# Mutating a minibinder against dimethyladenosine transferase

Target, dimethyladenosine transferase from Actinomycetota: MNSPIRAEIFDTGNPKIKSARIVIDASAERIFSLLTNPQRHMDFDGSKTIQGNFSGPAKLELGSKFGMQMKLGIKYRILNTVVEFEENRRIAWRHLGRWRWRYELRPITPNQTEVTETFDGTTSISQLWLNMRKAYPWTQIAVAKTLVRLKELAESN

Starting binder: EDEFEISKEEAKKLAKKMAAKNDEIAKRFAGILEIVLKENKGKRLINLFAQFLVDKLQQLEDEEEQ

Predicted complex (target, then binder):
């Protein structure tokens, strides 16, 4: 194996669901605290589009709405809603398109956790929309990149 | 607060940027956004087409990188 840290891409059995997983040497509680703190999302965002100006609660829970300023050469805002939540185990959010970004945590030991990140397109308002912008190949890479950044963040102090 | 928000100024920049892309879907949707902006058809339509175009822009820029 080479020296770069990599997430494991795997076949979910559904072409509308793209996942990767990684083992992080941190407790599920520490990792979940990063996921539920919107201000920390820019620290592991694989797309590097989050700019700040957060709105919403400091700690997310089911039904929380959180907004942020985005920049991709062009400035815009998004507002996400938490739609799945199980403390220290699972969180997912969505925005206008209704596809979901989901994190699932499976403790291996008290200080080691398997984290799966998923782009779930099955809940999207339009499959044509996703296909015209080639979302599924892109999100496969994006979830893997985000997991590597999350591992780096969670294992540092 | 709307789930996607863009200013008219940023939407105009987006339309110009996407019209210059070597991608026929980007060019078509840029043209639609230009019409929506010129005719002042309302914020909801601007946000709808702009959201598609920023999503498409993200994909195109990742392809152009390497």

All structures and effects on binding described here are computed predictions, and none has been tested experimentally.

## Round 1: I6→W

In the starting design, the first baseline, I6 sat in the binder's N-terminal loop against target Y76. With I6→W applied, predicted binding was greatly reduced. The variant could not be placed on the target with confidence, so there were no new contacts to inspect. An indole may simply have been too bulky for the space beside Y76.

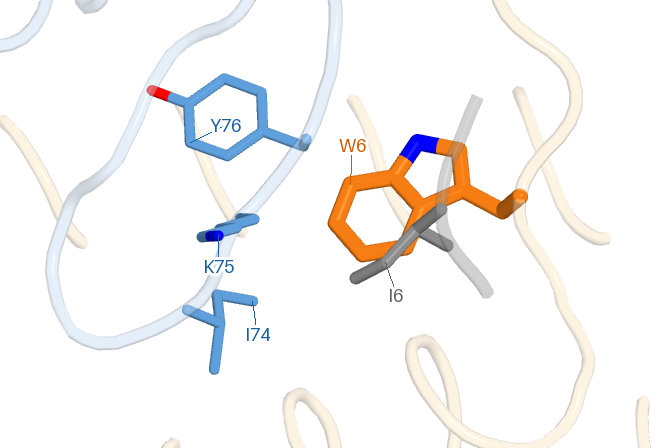
I6→W near target I74, K75 and Y76, with the old side chain in gray, the new one in orange and target residues in blue. Dashes in these pictures mark polar contacts in a single prediction; the discussion ignores those that don't recur across predictions.

## Round 2: E10→I

E10, in the binder's first helix, lay against target K75 and hydrogen-bonded to its backbone. In the modelled complex, the E10→I variant bound far less favorably than the baseline. Isoleucine still touched K75 and also reached target I74, but its side chain could not form the hydrogen bond. Extra nonpolar contact was apparently a poor substitute for that polar anchor.

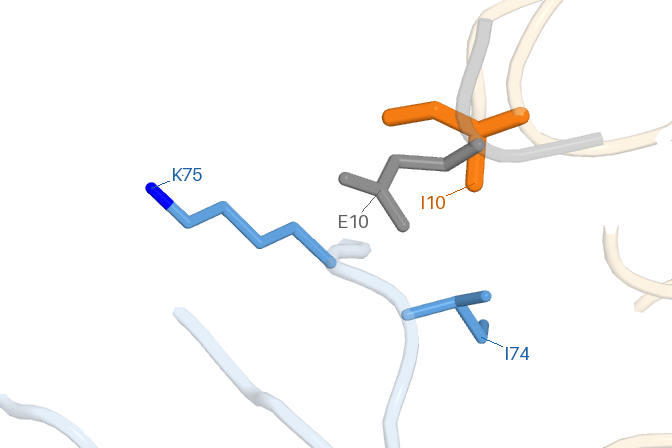
E10→I beside target I74 and K75.

## Round 3: E10→F

E10→F replaced the same glutamate, the partner of the target's K75 backbone, with an aromatic ring. Think of it as a major downgrade to predicted binding. No reliable binding mode emerged. Like isoleucine, phenylalanine had no way to keep the hydrogen bond, which suggested a shared cause.

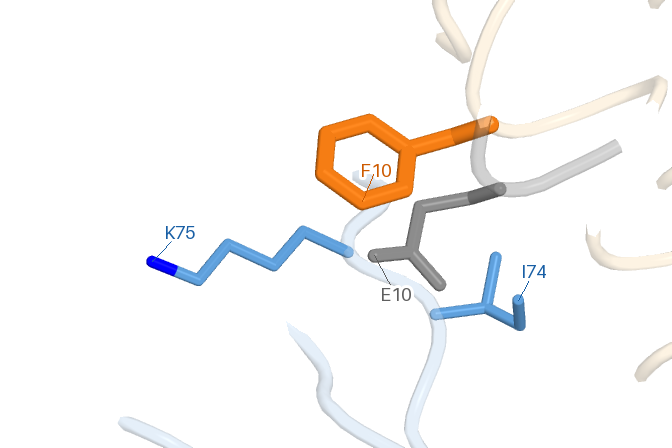
E10→F beside target I74 and K75.

## Round 4: E3→I + F4→L + I6→T + Q59→V

In the binder's loop, E3 paired backbones with target L79, touched L96 and formed a salt bridge with R98, while F4 and I6 rested on target Y76. Binder Q59, in the third helix, met target R133 and K134. After all four were mutated, the modelled interface was far less stable. The binder's position became uncertain. Losing the salt bridge while shrinking both partners of Y76 could explain this, although the effects were not separable.

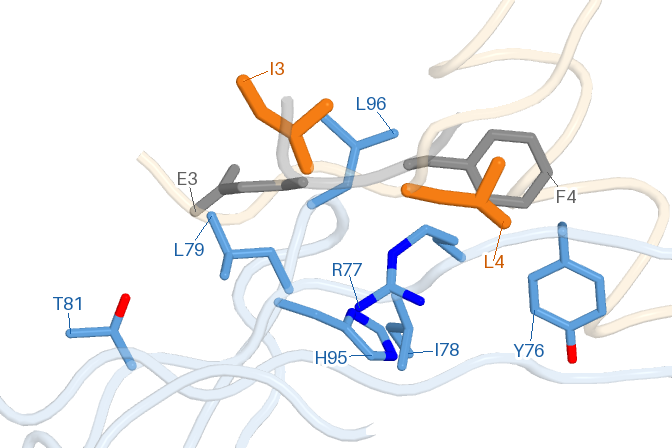
E3→I + F4→L near target Y76, R77, I78, L79 and L96.

## Round 5: E3→G + K13→Y + D62→I + E63→W

Binder E3 and E63 formed salt bridges with target R98 and K134, respectively. Binder K13 leaned on target I74, and D62 hydrogen-bonded to target W138. After these mutations, the binder was predicted to hold on much more loosely than the baseline.

G3 retained only the backbone bond to target L79, Y13 stayed on I74, I62 found no lasting partner, and W63 reached target I141. The loss of polar interactions at both ends of the binder probably outweighed the new packing.

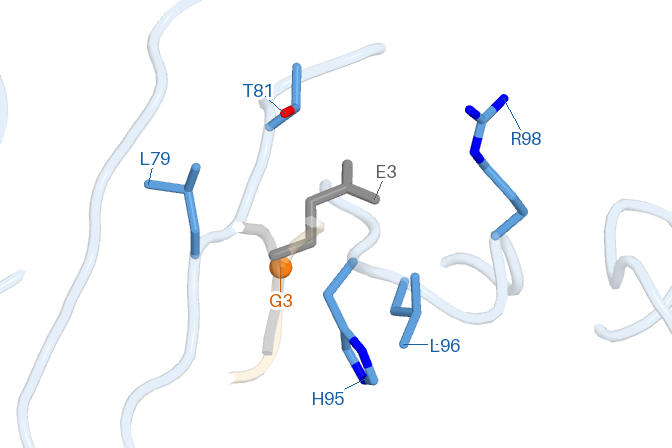
E3→G near target L79, L96 and R98.

## Round 6: D2→S + E5→N + K56→R + E63→Q

Binder D2 grazed target L79, and E5 paired backbones with target R77. In the third helix, K56 touched target R133 and hydrogen-bonded to the M132 backbone, while E63 paired with target K134. The predicted outcome for this set was a large loss of affinity.

S2 and N5 behaved much like their predecessors. R56, however, put its positive charge near K134, and Q63 gave up the salt bridge to lie against target W138. Repulsion around K134 was a plausible contributor, though it was not isolated.

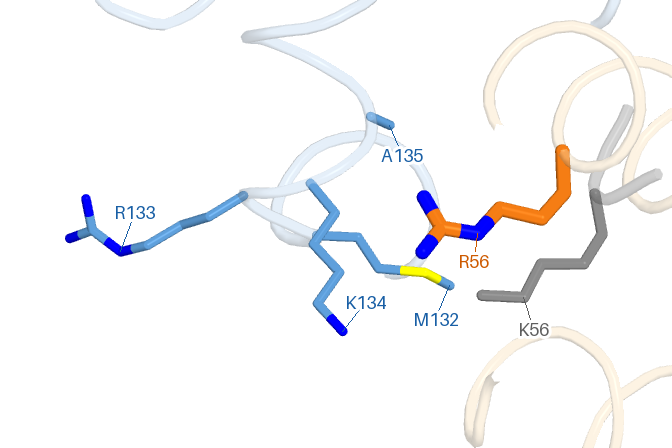
K56→R near target M132, R133 and K134.

## Round 7: E3→I + F4→R + E10→Q + I25→M

Binder E3 engaged target L79, L96 and R98, F4 touched target Y76, and E10 held the target's K75 backbone. I25, in the binder's second helix, rested on target M132. With the four mutations applied, binding was expected to be sharply reduced. The complex was too uncertain to interpret, but removing two acids and adding an arginine may have suited this basic stretch of the target poorly.

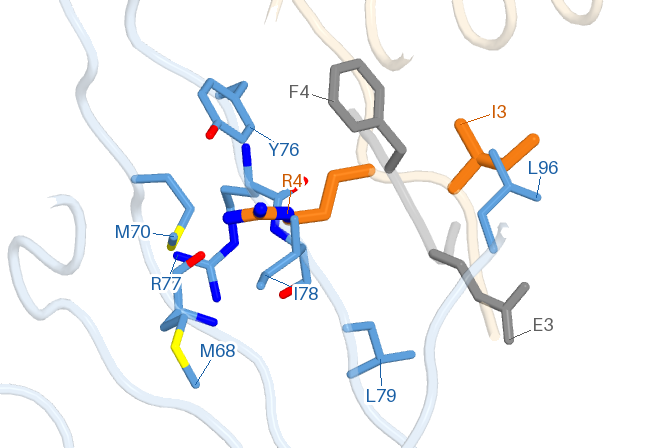
E3→I + F4→R laid onto the baseline pose, near target Y76, R77, L79 and L96.

## Round 8: F52→Y

F52, in the binder's third helix, sat against target W129 and M132. In the computed complex, the F52→Y variant bound less favorably than the baseline. Tyrosine kept W129, touched target R133 and hydrogen-bonded to the M132 backbone. Meanwhile, binder K56 lost its own bond to that backbone, and E63 lost its salt bridge to target K134. The hydroxyl seemed to have displaced an existing interaction at a net cost.

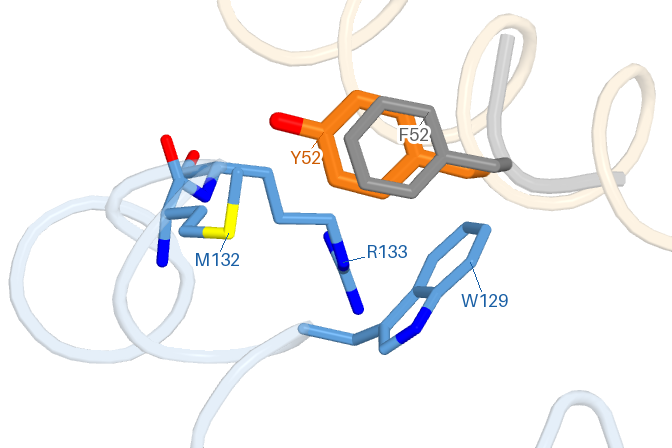
F52→Y beside target W129, M132 and R133.

## Round 9: E1→N + D2→E + F4→Q + I6→M

These mutations all fell in the binder's N-terminal loop, where E1 and, marginally, D2 touched target L79, while F4 and I6 shared target Y76. Together they amounted to a severe downgrade in predicted binding. No convincing arrangement of the complex was found. Disturbed hydrophobic packing around Y76 was a reasonable suspect, especially with polar glutamine replacing a ring.

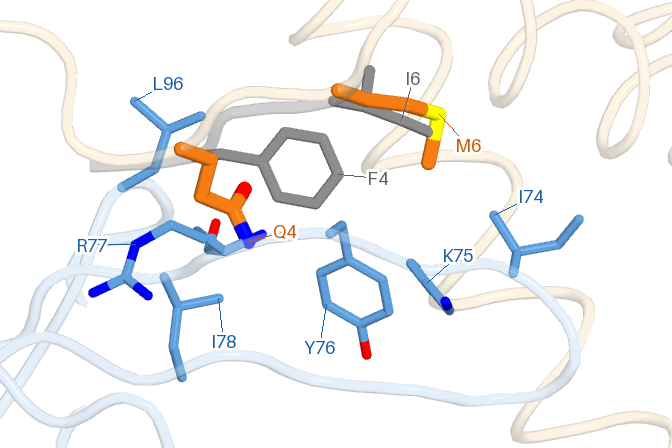
F4→Q + I6→M laid onto the baseline pose, near target I74, Y76 and I78.

## Round 10: L48→P

L48, in the binder's third helix, contacted target W129. The interface after L48→P was predicted to be much less stable, and the binder had no well-defined placement. Proline lacks the amide hydrogen that a helix uses for backbone bonding, so the damage may have come more from distorting the helix than from losing the leucine's contact.

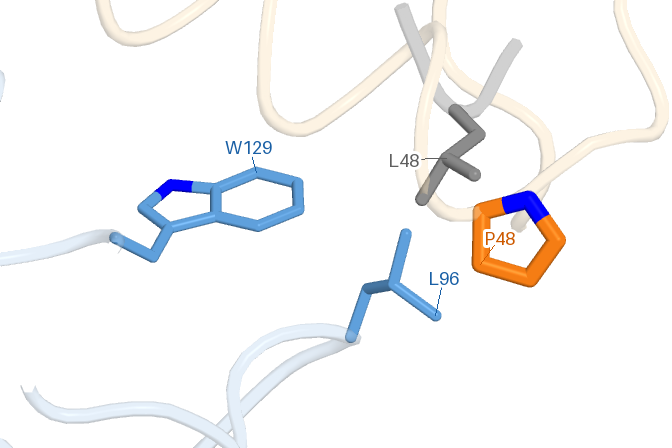
L48→P laid onto the baseline pose, near target L96 and W129.

## Round 11: Q51→M + F52→P + V54→F + E61→Y

Along the binder's third helix, Q51 touched target L96 and W129, F52 met target W129 and M132, V54 met target Y76, and E61 brushed target L72. After these mutations, the binder was expected to grip the target far more loosely than the baseline. The model offered no trustworthy contacts. A proline within the helix was the likeliest culprit, though the other three changes could have contributed.

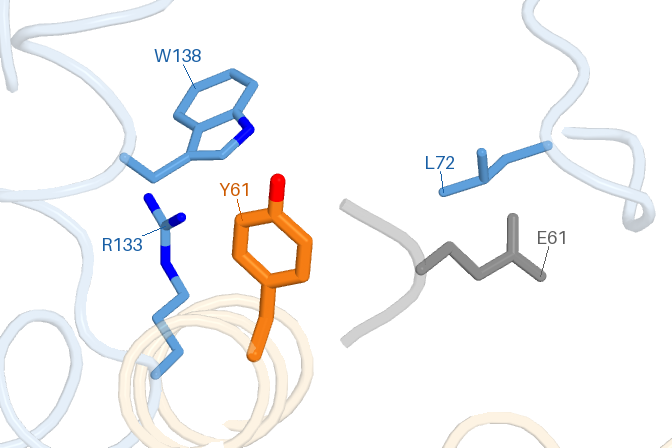
E61→Y laid onto the baseline pose, near target L72, R133 and W138.

## Round 12: E63→Y

E63, near the binder's C-terminus, formed a salt bridge with target K134. For E63→Y, the prediction was a loss of affinity. The tyrosine only skimmed target W138, and binder K56 lost its contacts with target M132 and R133. New packing by binder Q59 and E61 apparently did not make up for the missing polar interactions.

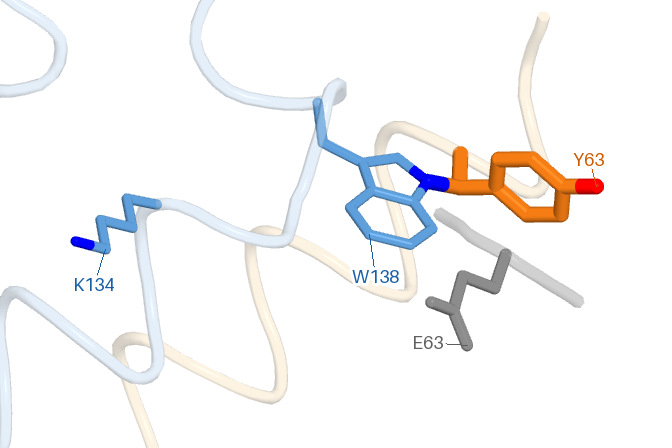
E63→Y near target K134 and W138.

## Round 13: E3→I

Here binder E3, with its backbone bond to target L79, contact with L96 and salt bridge to R98, was mutated alone. With E3→I applied, modelled binding was greatly reduced. Isoleucine preserved the backbone pairing and lay against L79, but lost both L96 and R98. This pointed to the glutamate side chain, probably its charge, as important, consistent with the poor predictions for every earlier set that had replaced it.

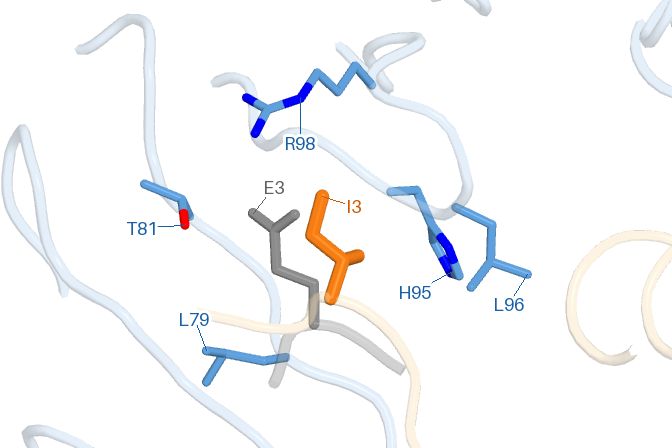
E3→I near target L79, L96 and R98.

## Round 14: Q51→F

Binder Q51 lay against target L96 and W129 without hydrogen-bonding to either. In the modelled complex, the Q51→F variant bound more favorably than the baseline, and it became the new baseline.

The ring left W129 and settled against target H95, L96, G97 and W99. Binder F4, I25 and D55 also gained contacts with target I78, W129 and W99, respectively, although some contacts with target M132 and K134 disappeared. A flat hydrophobic side chain probably covered this partly aromatic patch better than a flexible amide had.

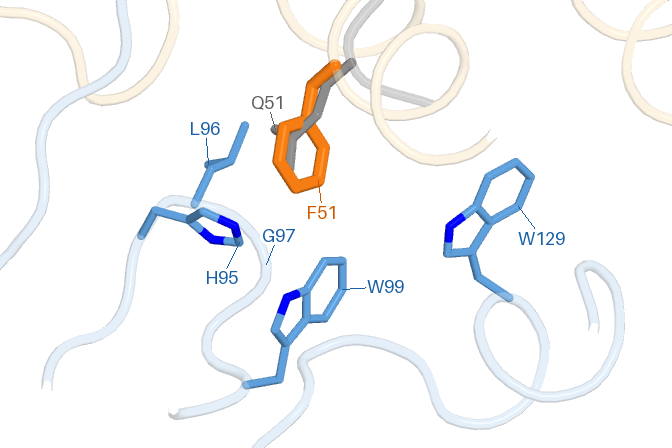
Q51→F among target H95, L96, G97, W99 and W129.

## Round 15: E5→Y + E10→K + F29→D + D55→Y

In the new baseline, binder E5 and E10 bonded to the backbones of target R77 and K75, and F29 rested on target W129 and M132. Binder D55 touched target W99, hydrogen-bonded to W129 and formed a salt bridge with R133. Think of this set as a steep downgrade to computed binding.

The binder could no longer be positioned reliably. Possible causes included reversing the charge beside K75, putting an acid into hydrophobic packing and removing the acidic partner of R133.

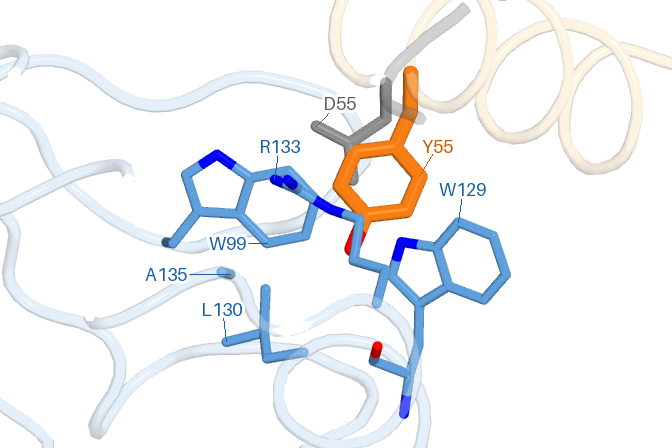
D55→Y laid onto the baseline pose, near target W99, W129 and R133.

## Round 16: F51→I

Binder F51 spanned target H95, L96, G97 and W99. The modelled interface after F51→I was less stable, so phenylalanine stayed. Isoleucine kept H95 and L96 but did not reach G97 or W99. Hydrophobicity alone therefore seemed insufficient here, with the ring's length and flat face probably supplying the difference.

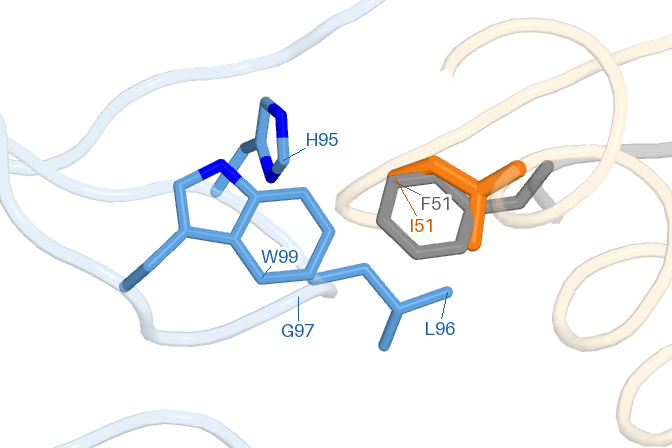
F51→I beside target H95, L96, G97 and W99.

## Round 17: L48→M + F52→L + K56→F + Q58→I

In the baseline's third helix, L48 no longer had a consistent target contact. Binder F52 touched target W129, K56 met target W129 and R133, and Q58 met target L72 and W138. After these mutations, the binder was predicted to hold on more tightly than the baseline, and all four were kept.

M48 only brushed target L96, L52 stayed on W129, and F56 lay against W129 and R133. I58 kept L72 and exchanged W138 for target M70. Nearby, binder F51 reached target I78, and D55 switched its hydrogen bond from W129 to target H95 while adding a backbone-mediated bond with R133. Replacing a positive charge beside R133 with a ring may have helped, as may the nonpolar fit at M70 and L72, but no single mutation could be credited.

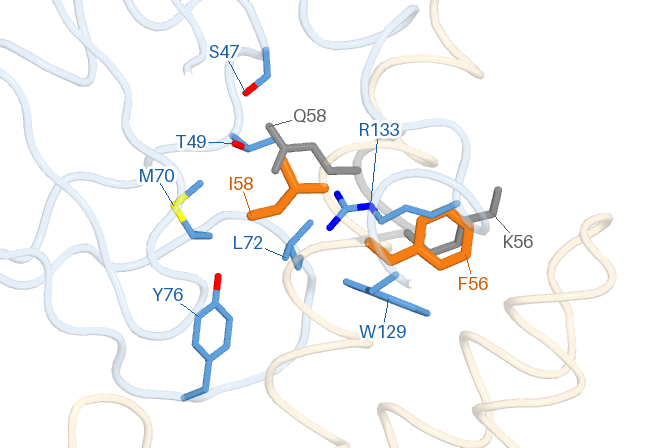
K56→F + Q58→I near target M70, L72, W129 and R133.

## The final design

The best design carried L48→M + Q51→F + F52→L + K56→F + Q58→I and was predicted to bind far better than the start, with a confidently modelled interface.

Final binder: EDEFEISKEEAKKLAKKMAAKNDEIAKRFAGILEIVLKENKGKRLINMFAFLLVDFLIQLEDEEEQ

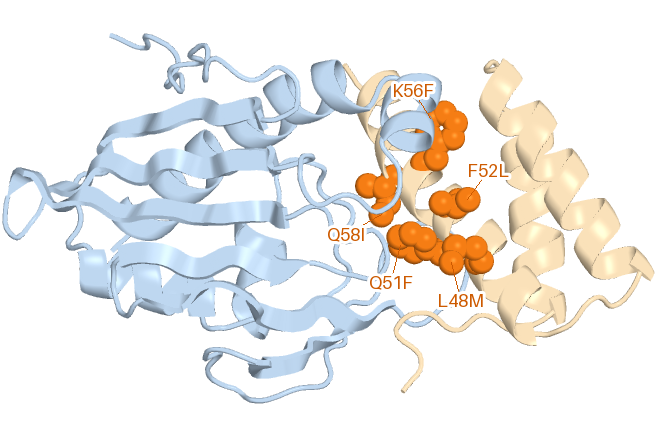
The whole final complex, with the target in pale blue, the binder in pale orange and side chains that differ from the start as orange spheres.

## What this target wants from a binder

The predictions favored an N-terminal loop that paired its backbone with target R77 and L79, with binder F4 and I6 against target Y76. They also favored glutamate at binder positions 3 and 10, for the salt bridge to target R98 and the hydrogen bond to the K75 backbone.

On the third helix, the clearest preference was for phenylalanine at position 51, reaching from target H95 to W99. Hydrophobic binder residues at 25, 29, 52 and 56 surrounded target W129, while those at 54, 57 and 58 covered target Y76, L72 and M70. Binder D55 and D62 supplied acidic partners for target R133 and K145, though neither was mutated alone.

The predictions disfavored trading the glutamates at 3, 10 or 63 for hydrophobic or aromatic side chains, as well as tryptophan at 6, tyrosine at 52 and proline in the third helix. Added hydrophobic surface fared best where it replaced a polar side chain that was only packing against the target, with no salt bridge or hydrogen bond to lose.